The target is large ribosomal subunit protein bL21 from Leptospirillum ferrooxidans, or possibly one domain of it.

Target sequence: MAGFAVVRTGGKMYRVTPGQILVVEKIEGEGEVLLQEVLMVSDETGTVFAQGEKSIGVSVRAKILSQERDQKIIVFKKKKRKNYRRKQGHRQSVSRIRIEEIIRGA

The site lies mostly on β-strands, where nonpolar side chains sit alongside charged ones. The binder is a helical minibinder of 87 residues.

Starting binder: GKKEEMLSLIDEIEEFVKKNVRDKKAVRKFESIAEDTKKAIEEDEEDADIFFALLFMRFMNIVKKNGIENSPRAKKLIKIYKEIFGQ

Predicted starting complex, target first:
């Protein structure tokens, strides 16, 4: 049974599994990247929660497939104030990555 | 509802950590993750419940590290968390 991890990068959290392809906040570089802010790992042997410290001994190896720009999302117009026209058209830079491995015991 | 209870509990554990934990870098890190968690809940993200559970586990680790896990307030907050998921 493949496990999963929760990683935090670019101020967002993502549940990831090996082999998964996902779009995340831009990660600089190309090729392989190591995601080191891992908050949780769960697999068939049990669930391990990271400590509250940065050094937790678990990381996630991923491969950057492409550097892209996010599509503009029109859905969010639920602000109560008429302040939404201030920064409309902003597009976020994102990275499409593939999760290769959840690395334990570093 | 459950969403409101989760958001309220996050505010309470943030306040508790800010008042009782001297390491301000740890407090700021906790608050940052708490705010990201609140956003996930507010946006109805599929994994919001998992992120909420992770935040609460960080809370428990912080209170244990600081020797305050047995305070009446910390016990109350833990009980509230269990009630949100316990039915």
């Amino acid at each position: 049974m493949a496990g999963f991890a929760v990683v935090r990068t670019g101020g967002k959290m993502y549940r990831v599994t090996p082999g998964q392809i996902l779009v995340v906040e831009k990660i600089e570089g190309e090729g392989e990247v190591l995601l080191q802010e891992v908050l949780m790992v769960s697999d068939e042997t049990g669930t391990v929660f990271a400590q509250g410290e940065k050094s937790i001994g678990v990381s996630v190896r991923a491969k950057i497939l492409s550097q892209e720009r996010d599509q503009k999302i029109i859905v969010f117009k639920k602000k109560k104030r008429k302040n939404y026209r201030r920064k409309q058209g902003h597009r976020q830079s994102v990275s499409r990555i593939r999760i290769e491995e959840i690395i334990r015991g570093a | 509802g459950k969403k409101e209870e989760m958001l309220s509990l996050i505010d309470e554990i943030e306040e508790f950590v800010k008042k009782n934990v001297r390491d301000k870098k740890a407090v700021r890190k906790f608050e940052s993750i708490a705010e990201d968690t609140k956003k996930a809940i507010e946006e109805d993200e599929e994994d919001a419940d998992i992120f909420f559970a992770l935040l609460f586990m960080r809370f428990m680790n912080i209170v244990k590290k600081n020797g305050i896990e047995n305070s009446p307030r910390a016990k109350k907050l833990i009980k509230i968390y269990k009630e949100i998921f316990g039915q």

At the start, binder helix 3 lies against target V6, M13, Y14, L39, M40 and F49. Helix 2 meets target R8 and E37, and the loop between these helices reaches target R15. Nothing here has been tested at the bench: the structures and all changes in binding are computed predictions.

## Design 1: K65N

Binder K65, in helix 3, forms a salt bridge with target E53. What happens when neutral asparagine replaces it?

Result: The design ranks about level with the start, which is retained. N65 has no lasting contact with the target, suggesting that this salt bridge adds little.

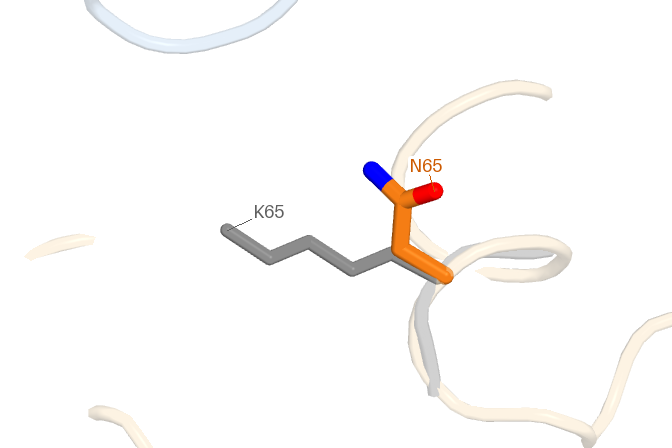
K65N, with the old binder laid onto the new pose, the old side chain gray and the new one orange; target residues, blue in close-ups, are too distant to be drawn here. Each close-up shows one of several predicted models, with close polar atoms joined by dashes; a bond that most other predictions lack is treated as absent in the text.

## Design 2: F51L

The ring of binder F51, in helix 3, rests on target V6, M13 and Y14. How does leucine fare there?

Result: It is predicted to bind worse, so F51 stays. The variant cannot be placed reliably on the target. Leucine is also nonpolar, but it probably covers this patch less fully than a broad ring.

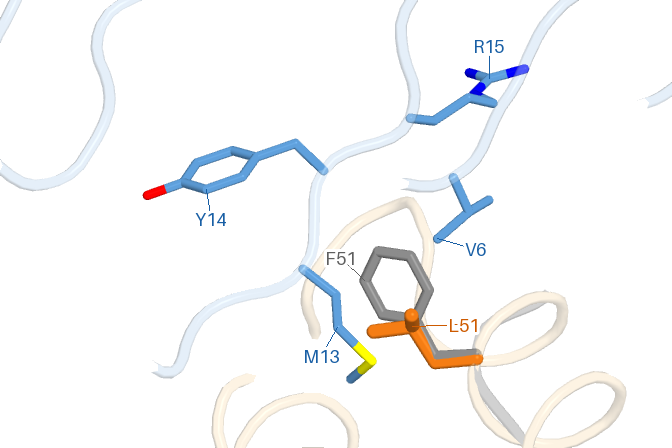
F51L laid onto the earlier design's pose, with target V6, M13, Y14 and R15.

## Design 3: T37V

Binder T37, in helix 2, only grazes target M13. What does a substitution to valine do?

Result: This design ranks better and becomes the best design so far. V37 now packs against target M13, as does binder D36. Exchanging a hydroxyl for a methyl preserves the shape and likely gives methionine a more suitable, nonpolar neighbour.

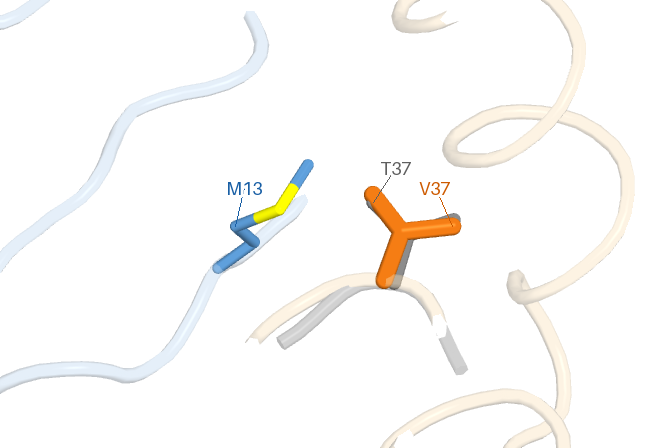
T37V beside target M13.

## Design 4: E45D

With T37V in place, binder loop residue E45 makes slight contact with target K12. Does shortening it to aspartate matter?

Result: The ranking hardly moves, and E45 is kept. D45 has no persistent target partner, so the original contact seems to count for little.

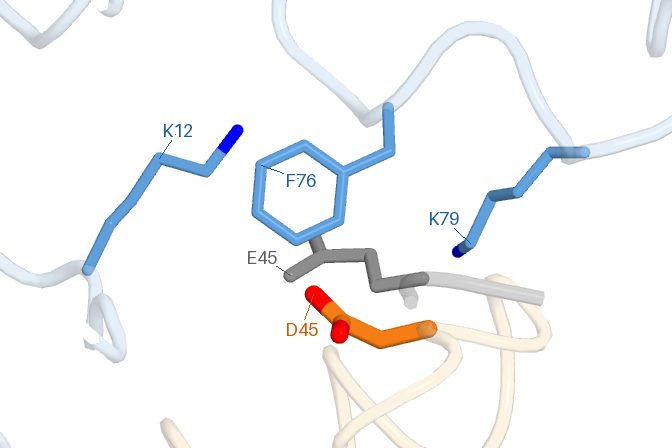
E45D with target K12, F76 and K79.

## Design 5: I50R

Binder I50, in helix 3, lightly brushes target V6, R15 and M40. What follows if it becomes arginine?

Result: Predicted binding is far worse, and I50 remains. No dependable pose emerges. A long, positive side chain plausibly suits neither the nonpolar V6 and M40 of the target nor its positive R15.

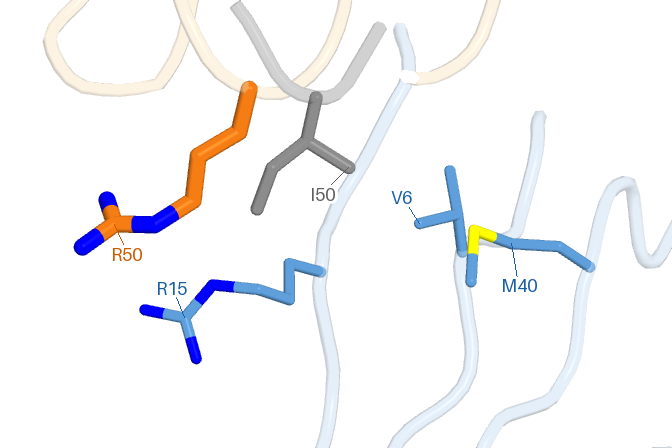
I50R with target V6, R15 and M40.

## Design 6: E43R and F51H

Binder E43, in helix 2, has no regular target contact, while F51 covers target V6, M13 and Y14. How do arginine at 43 and histidine at 51 perform together?

Result: The pair ranks far worse and is dropped. The binder's placement becomes uncertain. As with leucine, losing the large nonpolar ring at 51 may be responsible, but the charge reversal at 43 could contribute.

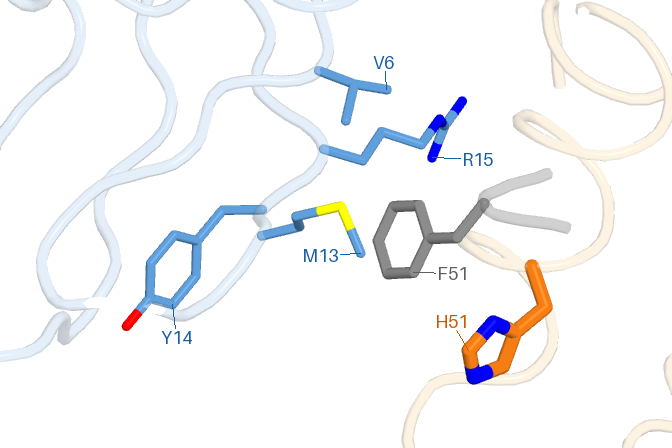
F51H with target V6, M13, Y14 and R15.

## Design 7: A40K

Binder A40, in helix 2, makes no consistent contact with the target. What is the effect of lysine here?

Result: The design is predicted to bind better, and A40K joins T37V in the best design so far. K40 lies against target M13 and hydrogen-bonds to its backbone. Lysine's reach probably helps, offering a carbon chain for packing and an amine for bonding.

Other contacts shift too. Binder I33 gains target M13 and loses L39, binder I50 gains target F4, and binder V37 leaves target M13. Binder D36 trades its salt bridge with target R8 for a hydrogen bond to the target M13 backbone.

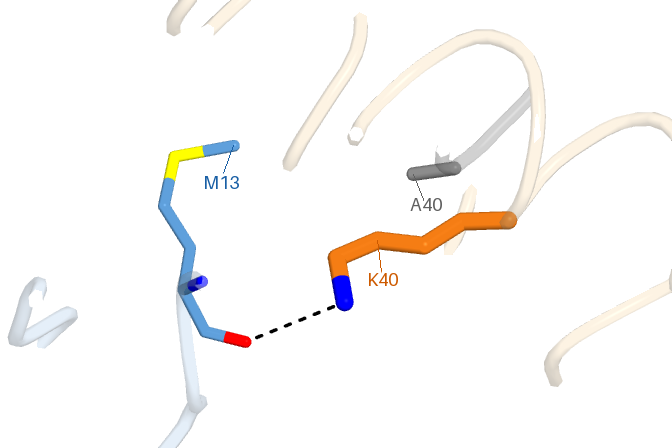
A40K beside target M13.

## Design 8: D47E

Binder D47, in the loop, sits against target R15. What happens with glutamate, which has the same charge and one more methylene?

Result: It ranks far worse than the best design so far, and D47 stays. With no trustworthy pose, contacts cannot explain the drop. One possibility is that the loop has room only for the shorter acid.

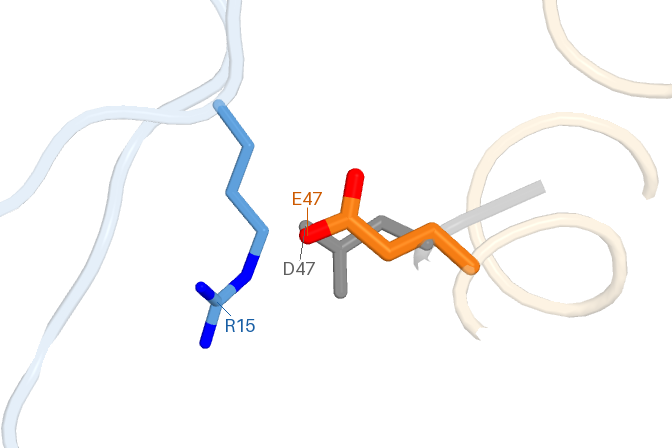
D47E beside target R15.

## Design 9: D36A

Binder D36, in helix 2, touches target K12 and M13 and hydrogen-bonds to the latter's backbone. What does trimming it to alanine do?

Result: The variant is predicted to bind far worse and is set aside. Its position on the target is unresolved. Alanine removes a polar, negative group near target K12 and R8, which may help hold helix 2 in place.

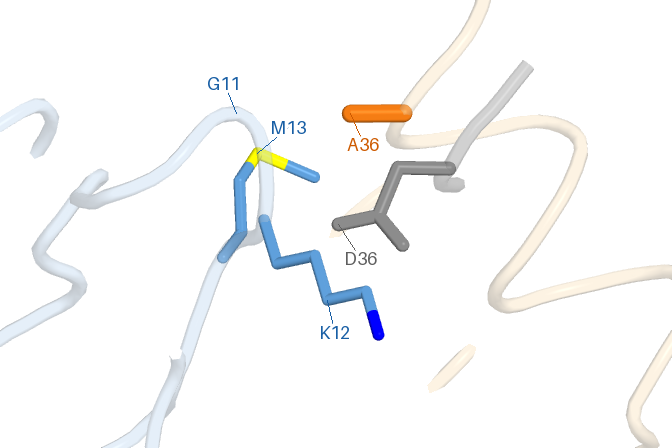
D36A with target G11, K12 and M13.

## Design 10: D47N

Binder D47 leans on target R15. How does asparagine, similar in size but uncharged, compare?

Result: The design ranks far worse, so aspartate is retained. N47 still touches target R15, but binder F51 loses target Y14 and R15. Binder D36 switches from the target M13 backbone back to R8, and binder V37 regains target M13. Taken with D47E, this suggests that position 47 needs both negative charge and short reach.

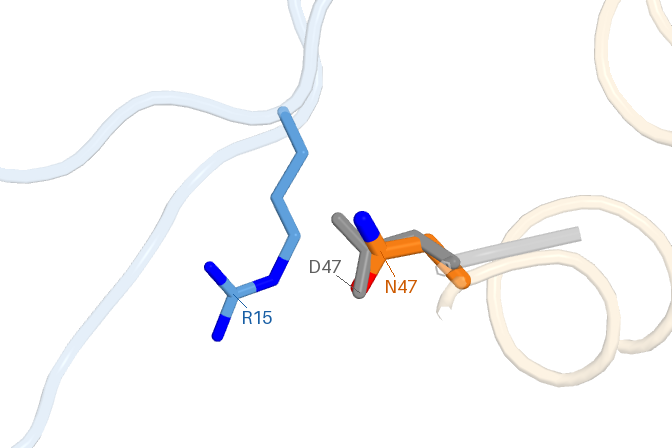
D47N beside target R15.

## Design 11: M57I and R58F

In helix 3, binder M57 rests on target F49, and binder R58 skims target L39, A50 and G52. What comes of isoleucine at 57 with phenylalanine at 58?

Result: Together they rank worse, and neither is kept. I57 still meets target F49, and F58 settles against target L39. These contacts do not explain the decline, and neither substitution can be singled out.

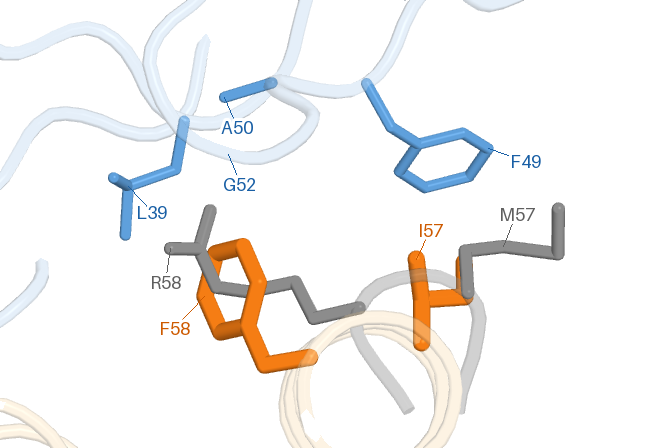
M57I and R58F with target L39, F49, A50 and G52.

## Design 12: L54V and N61G

Also in helix 3, binder L54 contacts target V6, L39, M40 and F49, while binder N61 lies against target Q51. How does the design respond to valine at 54 and glycine at 61?

Result: It is predicted to bind far better, and both substitutions enter the best design so far. V54 keeps the same partners, while G61 scarcely reaches target Q51. Binder A53 gains target F49, binder K29 packs and forms a salt bridge with target E53, and binder D36 stops packing against target M13. Smaller side chains may let helix 3 sit closer, though the credit cannot be divided between them.

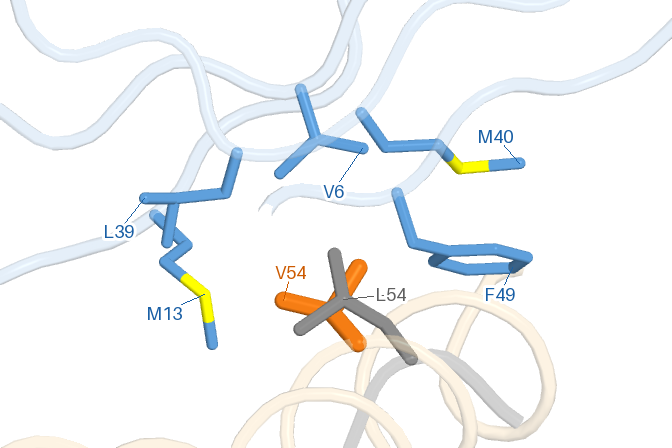
L54V with target V6, M13, L39, M40 and F49.

## Design 13: R58Q

Binder R58 now forms a salt bridge with target E53. What changes with glutamine?

Result: Predicted binding is about the same, and R58 stays. Q58 hydrogen-bonds to the backbone of target A50 and touches G52, while binder K29 loses its salt bridge to target E53. The gains and losses may roughly cancel.

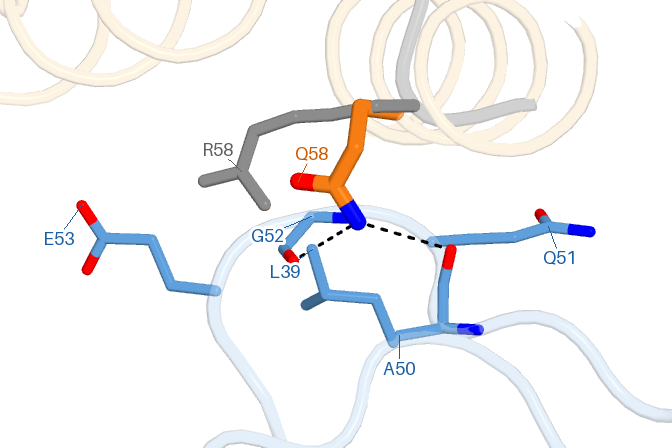
R58Q with target L39, A50, Q51, G52 and E53.

## Design 14: S32Q and D47L

Binder S32, in helix 2, hydrogen-bonds to target R8, and binder D47 now both packs and forms a salt bridge with target R15. What do glutamine at 32 and leucine at 47 bring?

Result: This combination ranks far worse and is discarded. Q32 keeps the hydrogen bond, and L47 touches target R15 without a salt bridge. Binder D36 regains packing with target M13, but binder F51 loses target Y14 and R15. The resemblance to D47N points toward the missing charge, although S32Q is not tested alone.

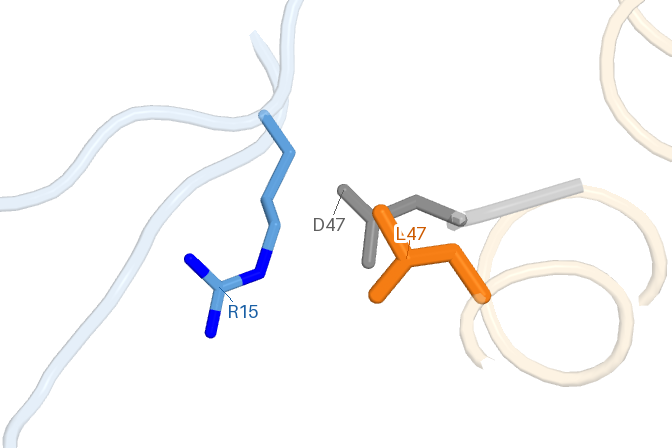
D47L beside target R15.

## Design 15: K25R and R58Q

Binder K25, in helix 2, has no stable target contact, and binder R58 pairs with target E53. How does arginine at 25 combine with glutamine at 58?

Result: The ranking is essentially unchanged, and neither is carried forward. R25 finds no regular partner, Q58 again bonds to the target A50 backbone, and binder K29 stops packing against target E53. K25R appears to add little to R58Q alone.

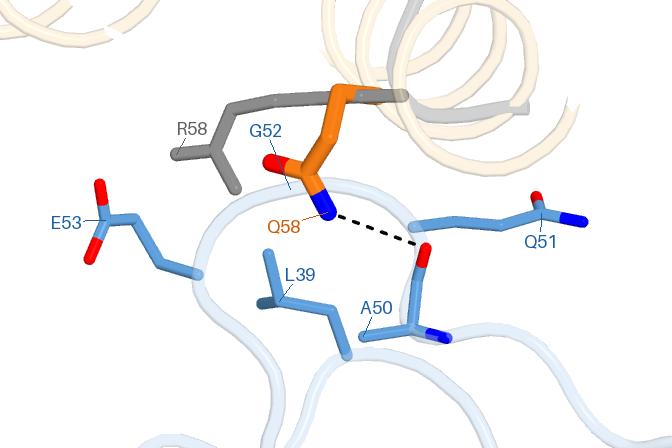
R58Q with target L39, A50, Q51, G52 and E53.

## Design 16: M57H and R58Q

Binder M57 lies on target F49, next to the salt bridge between binder R58 and target E53. What happens with histidine at 57 and glutamine at 58?

Result: The design ranks on a par with the best design so far, which stands. H57 touches target F49 and Q51, while Q58 bonds to the target A50 backbone and meets G52. Binder K64 gains a hydrogen bond to target Q51, and binder K29 loses its packing with target E53. This region seems to accept alternative polar contacts.

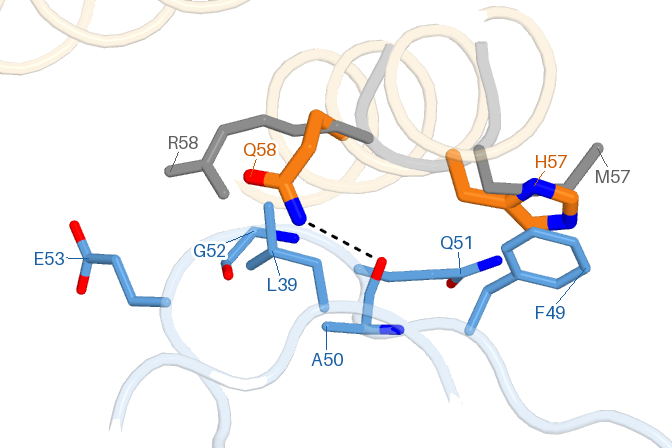
M57H and R58Q with target L39, F49, A50, Q51, G52 and E53.

## The final design

The best overall is design 12, carrying T37V, A40K, L54V and N61G. It ranks far better than the start, and its interface is predicted with confidence.

Final binder: GKKEEMLSLIDEIEEFVKKNVRDKKAVRKFESIAEDVKKKIEEDEEDADIFFAVLFMRFMGIVKKNGIENSPRAKKLIKIYKEIFGQ

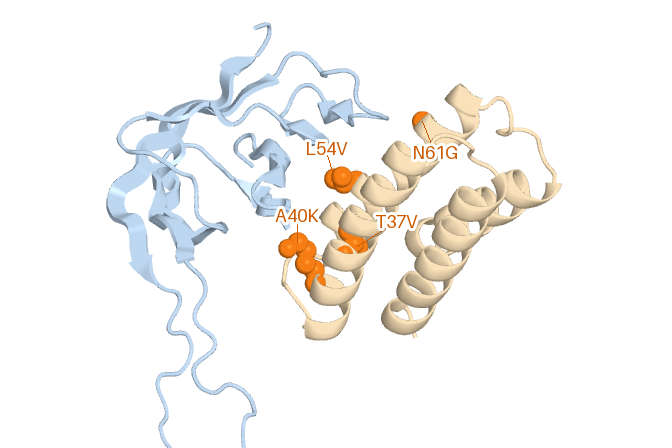
The whole final complex, with the target pale blue, the binder pale orange and side chains that differ from the start as orange spheres.

## What this target wants

The predictions favor a nonpolar face on binder helix 3, where I50, F51, A53, V54 and M57 cover target F4, V6, M13, Y14, L39, M40 and F49. Phenylalanine is preferred at 51, and the smaller V54 and G61 are favored as a pair.

On helix 2, they favor aspartate at 36 and lysine at 40, both bonding to the target M13 backbone. Nonpolar valine at 37 helps when introduced, although its packing with target M13 does not persist. In the binder loop, position 47 calls for short, negative aspartate against target R15.

Binder positions 25, 45 and 65 tolerate the substitutions tried, and 57 and 58 accept polar replacements. The predictions argue against arginine at 50, leucine at 51, alanine at 36, lengthening or neutralizing D47, and the pairs E43R with F51H and M57I with R58F.